The target is a cytokinin riboside 5'-monophosphate phosphoribohydrolase from Pseudomonadota: MTIRSIKSVAVFCGSNFGASEAFADGARALGGALGEAGITIIYGGTVKGLMGVVADAALEAGGSVHGVITESLHQRGQSHAGLTRHEIVETLRSRKERMVELSDAFIALPGGIGTIEELMEVWTMNQLSEIDKPVGLLNSAGFFDAFLGFIDHMVETRFLPAAHRHSISVDTDASALIDKLRSYTRVEVPKWL

The starting design is a 63-residue minibinder: SSNVPKARLGRRLLLLALQAMLARLEAQGPQKAKEIRIVKDRIARAKRRIRRREREDAERRRQ

Computed backbone of the complex, before any changes:
């Protein structure tokens, strides 16, 4: 088993702060840890919410942050002006494709439906072997407990093989989560139908 | 060299945007206390980053 070289991580998270300061605390800890580790953050490029908290913490730690934002959001003044690198793309589809291309791994933090959509897309791509890149959840304040409970229900009802349930790394601690991503090995799923 | 003025402007623009966010939150009242604390922290970090970059730029000019 070898340790993965992770030089960039895509971060998906909320465009607001949510109900608990614990969400911002977790975002700040992750941004700091990634910045201190020299791992470039790839994210949606806005100044808002938890996205901005992650970016600010990484930049203060001396890290690099690469924002990928649509033309329309950029023109509406929603860009984070302080980023290391600023990339403008035409469509949401191009933004997502570019973020996947740029990233060695993916982490979701608390957020809404858009965060879950982004998470599920990359997790599904990994399950289908379209990519071989680790996926993690920073489970600040147990935010993902209900989500993981529903995923467990998919396994119980035989819509999801158990091996894929274990293909996602989960932790409440940012540094521990990064370590799990580095030691990730692709899960091979037997073809039992 | 051409990137130094642009990057310095970006850091200052971020600080102004955060200060505007804080002003809007404070105008909404004490029910926004959580958001105010988070944005105040972001402002403090943005200011520290500006100072750090100014020190680094000054040191480079001496070398």
């Amino acid at each position: 088993m070898t340790i993965r070289s992770i030089k960039s991580v895509a971060v998906f998270c909320g465009s607001n702060f949510g109900a608990s300061e614990a969400f911002a605390d977790g975002a700040r800890a992750l941004g700091g840890a990634l910045g201190e580790a020299g791992i470039t953050i790839i994210y949606g490029g806005t100044v808002k919410g938890l996205m901005g908290v992650v970016a600010d913490a990484a930049l203060e730690a001396g890290g690099s942050v690469h924002g990928v934002i649509t033309e329309s959001l950029h023109q509406r003044g929603q860009s984070h002006a302080g980023l290391t690198r600023h990339e403008i793309v035409e469509t949401l589809r191009s933004r997502k494709e570019r973020m996947v291309e740029l990233s060695d791994a993916f982490i979701a933090l608390p957020g809404g439906i858009g965060t879950i959509e982004e998470l599920m897309e990359v997790w599904t791509m990994n399950q289908l072997s379209e990519i071989d890149k680790p996926v993690g959840l920073l489970n600040s304040a147990g935010f993902f407990d209900a989500f993981l409970g529903f995923i467990d229900h998919m396994v119980e009802t035989r819509f999801l093989p158990a091996a894929h349930r274990h293909s996602i790394s989960v932790d409440t601690d940012a540094s521990a989560l990064i370590d799990k991503l580095r030691s990730y090995t692709r899960v091979e799923v037997p073809k039992w139908l | 060299s051409s990137n130094v003025p642009k990057a310095r402007l970006g850091r200052r623009l971020l600080l102004l945007a955060l200060q505007a966010m804080l002003a809007r939150l404070e105008a909404q009242g004490p029910q926004k206390a959580k958001e105010i604390r988070i944005v105040k922290d972001r402002i403090a970090r943005a200011k520290r980053r500006i100072r750090r970059r100014e020190r680094e730029d000054a040191e480079r000019r001496r070398q």

The target's site combines loops, bearing Phe17, Val47 and Ser79 to Gly82, with helices that present charged Glu21, Arg28, Asp56 and Glu60. The binder's second helix supplies most of the contacts, while its first helix reaches the target's Val47 and His80.

Each step is compared with the template, meaning the best design so far. All structures and binding outcomes here are computed, and none has been measured.

## Step 1: Position 41

Changing aspartate 41 to glutamate in the binder's second helix makes predicted binding much weaker. Asp41 forms a salt bridge with target Arg28, and glutamate carries the same charge one carbon farther out. This template may accommodate that reach poorly, but the variant cannot be placed reliably on the target, so the cause is uncertain.

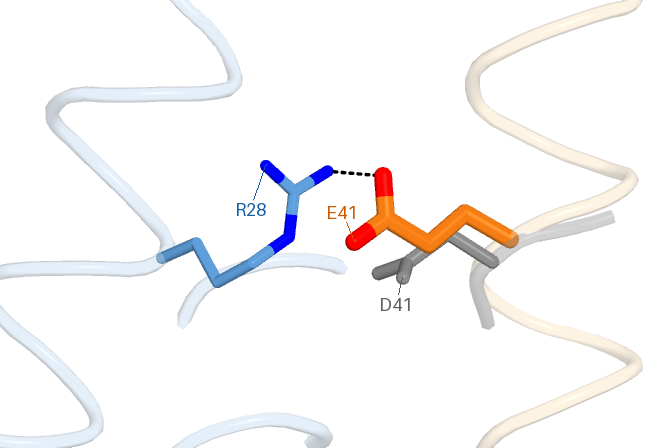
Aspartate 41 to glutamate beside target Arg28, with the old side chain in gray, the new one in orange and the target in blue. Only one of the repeated predictions is pictured each time, with dashes for its possible hydrogen bonds; some don't hold up in repeat predictions, and the text doesn't count them.

## Step 2: Position 45

With arginine 45 changed to glycine, the modelled interface improves greatly. Arg45, on the second helix, forms a salt bridge with target Glu60 but also presses against the positively charged target Arg28. Gly45 only grazes Glu60. Relief of charge repulsion probably outweighs both the lost bridge and glycine's usual cost to helix stability. This variant becomes the template.

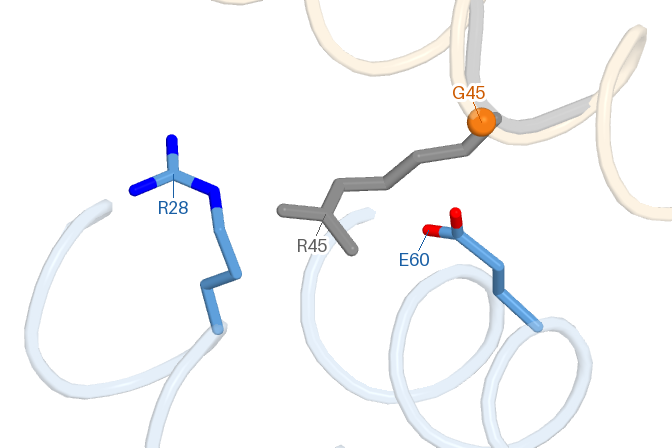
Arginine 45 to glycine, with target Arg28 and Glu60.

## Step 3: Position 38

The replacement of isoleucine 38 to valine, also on the second helix, is predicted to be strongly deleterious. Both side chains rest against target Phe17 and Ala24, so the contacts alone do not explain the loss. Valine is one carbon smaller and may fill this hydrophobic space less completely. Ile38 stays.

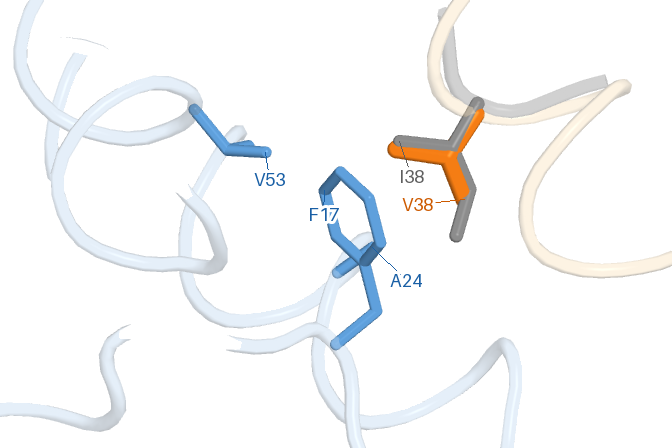
Isoleucine 38 to valine, with target Phe17, Ala24 and Val53.

## Step 4: Position 49

After a change of arginine 49 to alanine, the design is predicted to bind much more weakly. Late in the second helix, Arg49 lies against target Leu59 and hydrogen-bonds to the backbone of target Gly82. Alanine holds neither contact, and binder Arg52 also loses a hydrogen bond to the Leu59 backbone. The position seems to need a longer side chain, and the template keeps arginine.

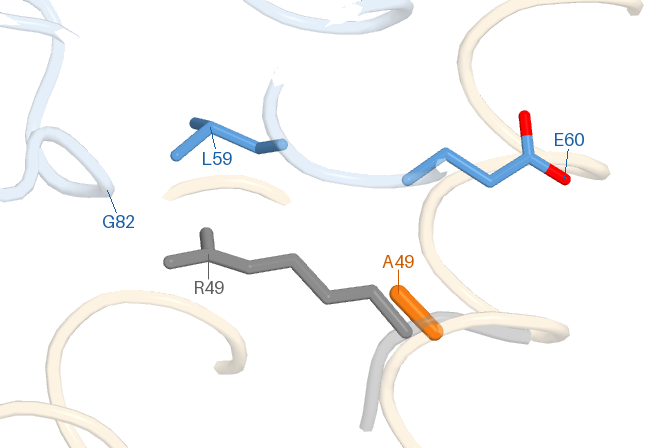
Arginine 49 to alanine, with target Leu59, Glu60 and Gly82.

## Step 5: Positions 4 and 17

Two replacements come together, valine 4 to aspartate and alanine 17 to glutamine, and predicted binding is stronger. Binder position 4, in a loop, makes no lasting target contact before or after. On the first helix, Ala17 makes none either, but Gln17 reaches target Val47 and Ala81 and hydrogen-bonds to the backbones of Ser79 and Ala81. Binder Arg52 loses its bond to the target's Leu59 backbone.

An amide can both donate and accept hydrogen bonds, which suits an exposed loop backbone. That offers a plausible explanation, although neither replacement is tested alone. Both enter the template.

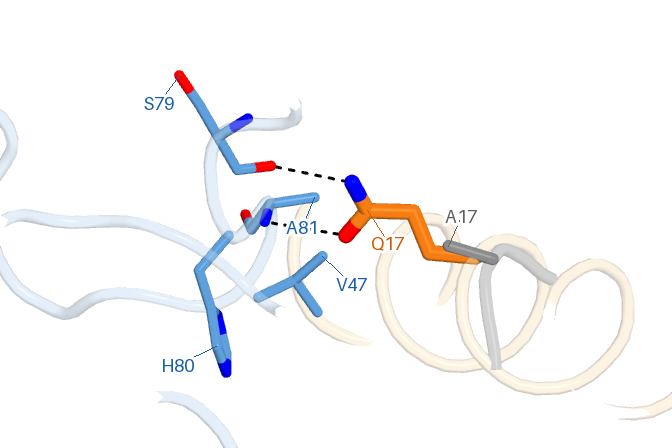
Alanine 17 to glutamine, with target Val47, Ser79, His80 and Ala81.

## Step 6: Positions 35 and 42

When glutamate 35 to histidine is paired with arginine 42 to lysine, the modelled interface deteriorates sharply. On the template's second helix, Glu35 touches target Phe17. Arg42 lies across target Gly52 and Val53, hydrogen-bonds to the Val47 backbone and forms a salt bridge with Asp56.

Lysine keeps the charge but lacks arginine's broad guanidinium group, so it may struggle to serve all these partners. The variant has no dependable bound structure, however, and the loss cannot be assigned to either replacement. Neither is kept.

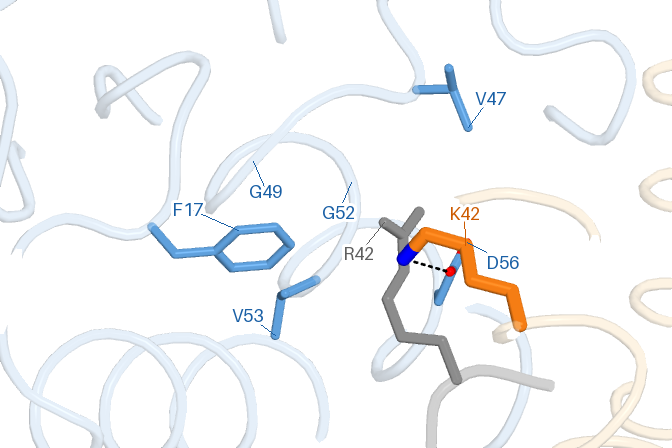
Arginine 42 to lysine, with target Phe17, Val47, Gly52, Val53 and Asp56.

## Step 7: Positions 21 and 42

Predicted binding is far weaker for methionine 21 to tyrosine combined with arginine 42 to lysine. Met21, on the first helix, leans on target Val47, the same residue whose backbone Arg42 engages. No convincing complex emerges for the variant. Lysine is common to this step and the previous one, which casts suspicion on it, but a rigid tyrosine ring could also fit badly where flexible methionine sits. The template stands.

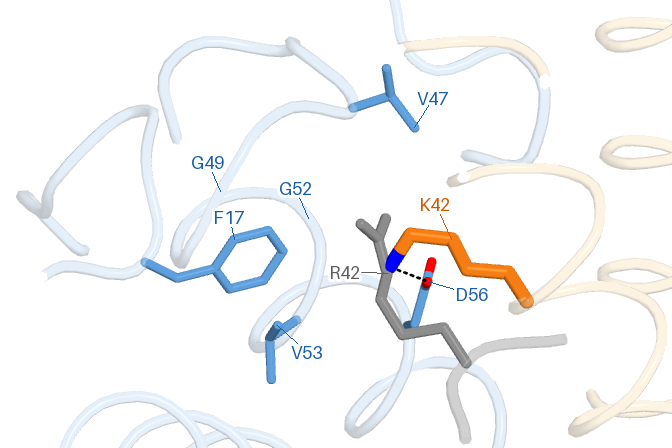
Arginine 42 to lysine, shown among target Val47, Gly49, Gly52, Val53 and Asp56.

## Step 8: Positions 18 and 39

Together, leucine 18 to arginine and valine 39 to methionine are predicted to be highly deleterious. Leu18, on the first helix, brushes target Val47 and Asp56, while Val39, on the second, sits against target Phe17. The variant's placement is too uncertain to show new contacts. Either longer side chain might crowd the interface or disturb how the binder's helices meet, and both are set aside.

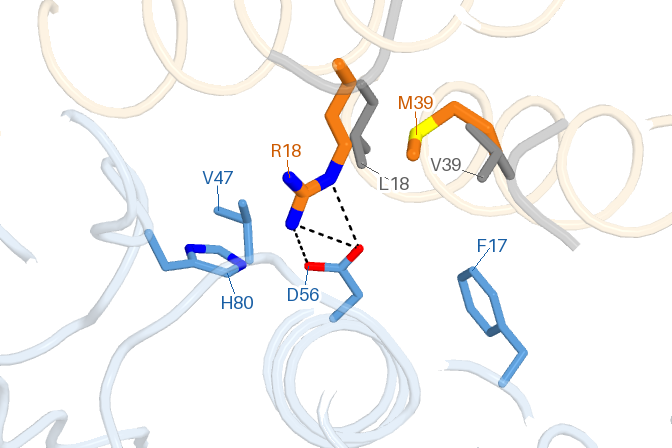
Leucine 18 to arginine and valine 39 to methionine, with target Phe17, Val47, Asp56 and His80.

## Step 9: Position 10

Changing glycine 10 to asparagine leaves predicted binding about the same. Gly10, on the first helix, skims target Ala81 and Gly82, and asparagine adds only a faint touch on Leu83. Binder Arg49 gains a hydrogen bond to the backbone of target Leu59, without evident benefit. Position 10 appears peripheral, and glycine remains.

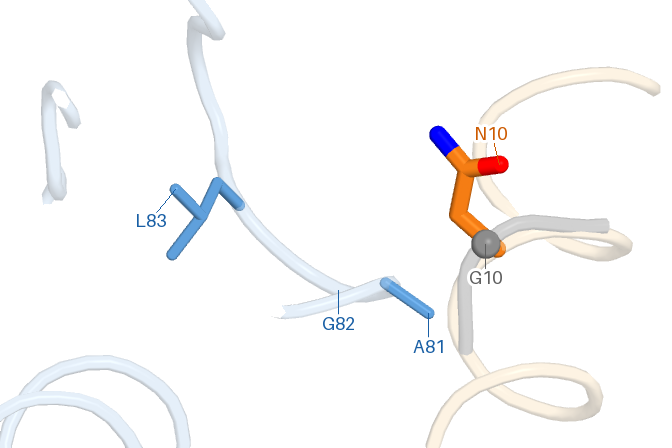
Glycine 10 to asparagine, with target Ala81, Gly82 and Leu83.

## Step 10: Position 35

With glutamate 35 changed to arginine, the binder is predicted to bind more weakly. Either residue contacts target Phe17, but the neighbouring binder Lys34 loses its hydrogen bond to the backbone of target Gly18 and its contacts with Ala19 and Ser20. A new positive charge may push the lysine off this loop. Binder Arg52 regains its bond to the target's Leu59 backbone, apparently too little to compensate. Glu35 is retained.

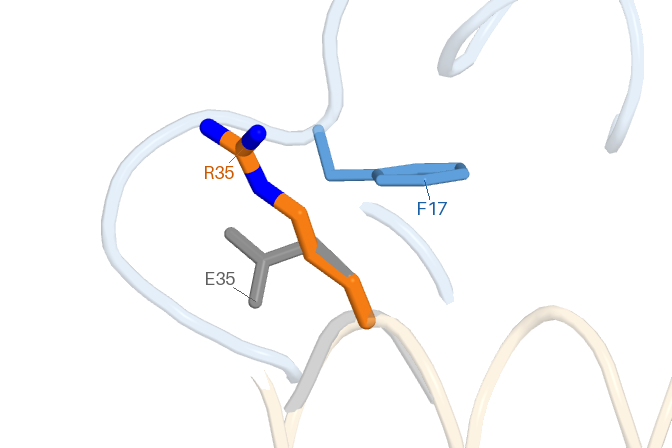
Glutamate 35 to arginine beside target Phe17.

## Step 11: Position 49

Arginine 49 to methionine is predicted to be roughly neutral. Methionine gives up the hydrogen bond to target Gly82 but still lies against target Leu59. Set beside the alanine result in step 4, this suggests that reaching Leu59 with a long side chain matters more than the charge or the hydrogen bond. The template keeps Arg49.

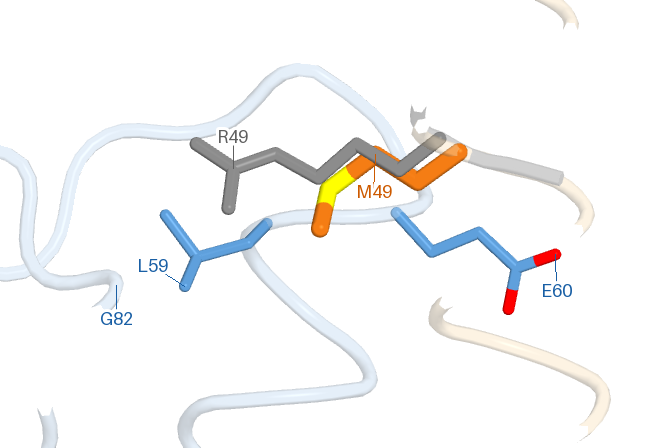
Arginine 49 to methionine, with target Leu59, Glu60 and Gly82.

## Step 12: Position 34

Predicted binding is essentially unchanged by lysine 34 to arginine. From the second helix, both residues run along target Ala19, Ser20 and Glu21, and the hydrogen bond simply moves from the backbone of Gly18 to that of Ala19. This loop seems to accept either long, positive donor. Lys34 stays.

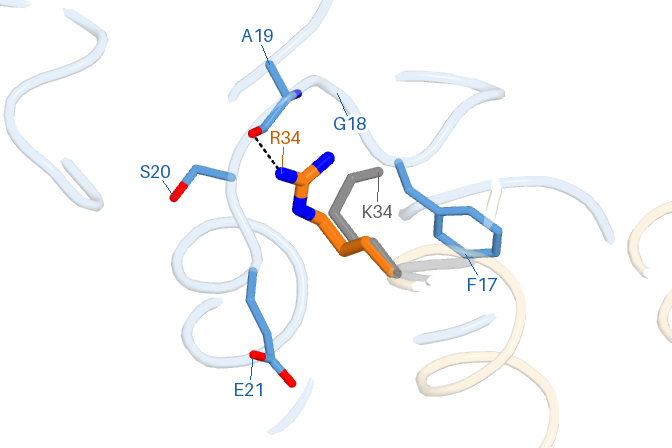
Lysine 34 to arginine, with target Phe17 through Glu21.

## Step 13: Position 14

On changing leucine 14 to tryptophan, the modelled interface deteriorates severely. Leu14, on the first helix, nestles against target His80, whereas the variant finds no reliable binding position. The bulky indole ring may be too large for the space beside this loop, and leucine is kept.

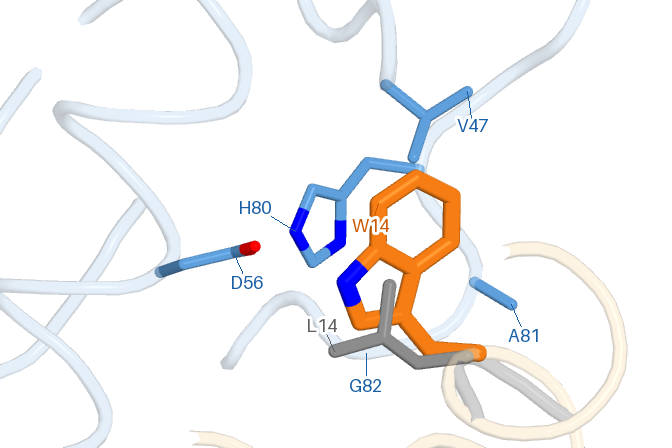
Leucine 14 to tryptophan, with the variant overlaid on the template's pose near target Val47, Asp56, His80, Ala81 and Gly82.

## Step 14: Position 41

Aspartate 41 to glutamate, tried on the current template, is predicted to be about neutral. The salt bridge with target Arg28 fades to a glancing contact, so it appears dispensable here. The same replacement is costly in step 1, which shows how much the background matters. Perhaps the bridge counts for more when binder Arg45 also sits near Arg28, although the templates differ at positions 4 and 17 too. Asp41 remains.

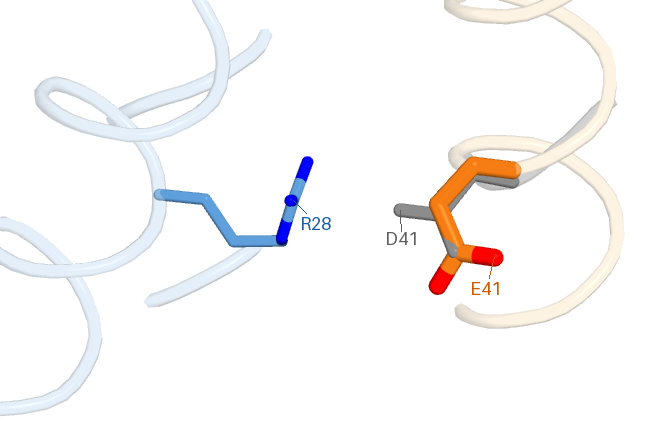
Aspartate 41 to glutamate next to target Arg28.

## Step 15: Position 42

The variant carrying arginine 42 to glutamate is predicted to bind far more weakly. Its bound arrangement is unresolved, but chemistry suggests a reason. Glutamate cannot donate arginine's hydrogen bond to the backbone of target Val47, and it would face target Asp56 with a like charge. The template is unchanged.

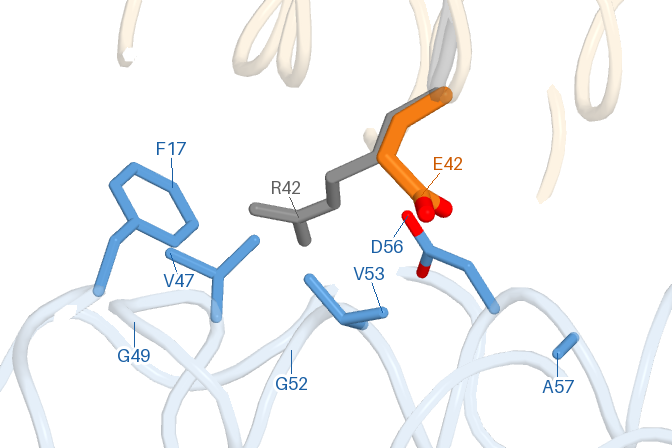
Arginine 42 to glutamate, with the variant overlaid on the template's pose near target Val47, Gly52, Val53 and Asp56.

## The best design

The top-ranked design is the template from step 5: SSNDPKARLGRRLLLLQLQAMLARLEAQGPQKAKEIRIVKDRIAGAKRRIRRREREDAERRRQ

It carries valine 4 to aspartate, alanine 17 to glutamine and arginine 45 to glycine. Its interface is modelled with confidence, and it is predicted to bind much more tightly than the start.

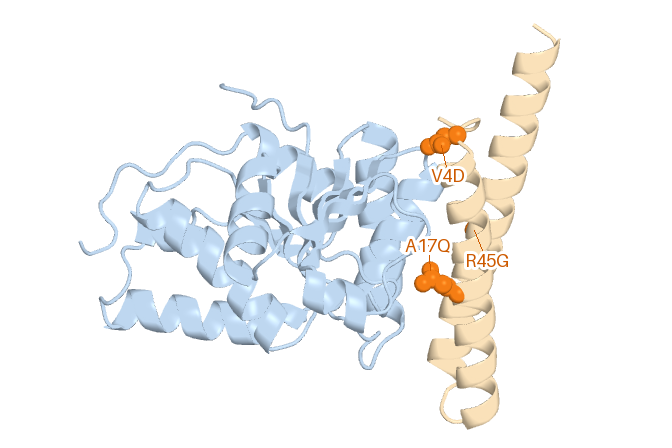
The whole final complex, with the target in pale blue, the binder in pale orange and the side chains that differ from the start as orange spheres.

## What this target wants

The predictions favor a binder with arginine at 42, linking the target's Val47 backbone to Asp56, and well-fitted hydrophobic residues: Ile38 against target Phe17 and Ala24, and Leu14 against target His80. Binder Met21 and Val39 add nonpolar contacts, though neither is tested alone.

They also favor a long side chain at 49 to reach target Leu59, lysine or arginine at 34, and glutamate over arginine at 35. Glutamine at 17, assessed only alongside Asp4, appears to suit the backbone of target Ser79 and Ala81. Either acidic residue serves at 41 in the best design.

For predicted binding, the things to avoid are like charges facing target Arg28 or Asp56, trimming binder position 38 to valine or 49 to alanine, and the bulk of tryptophan at 14.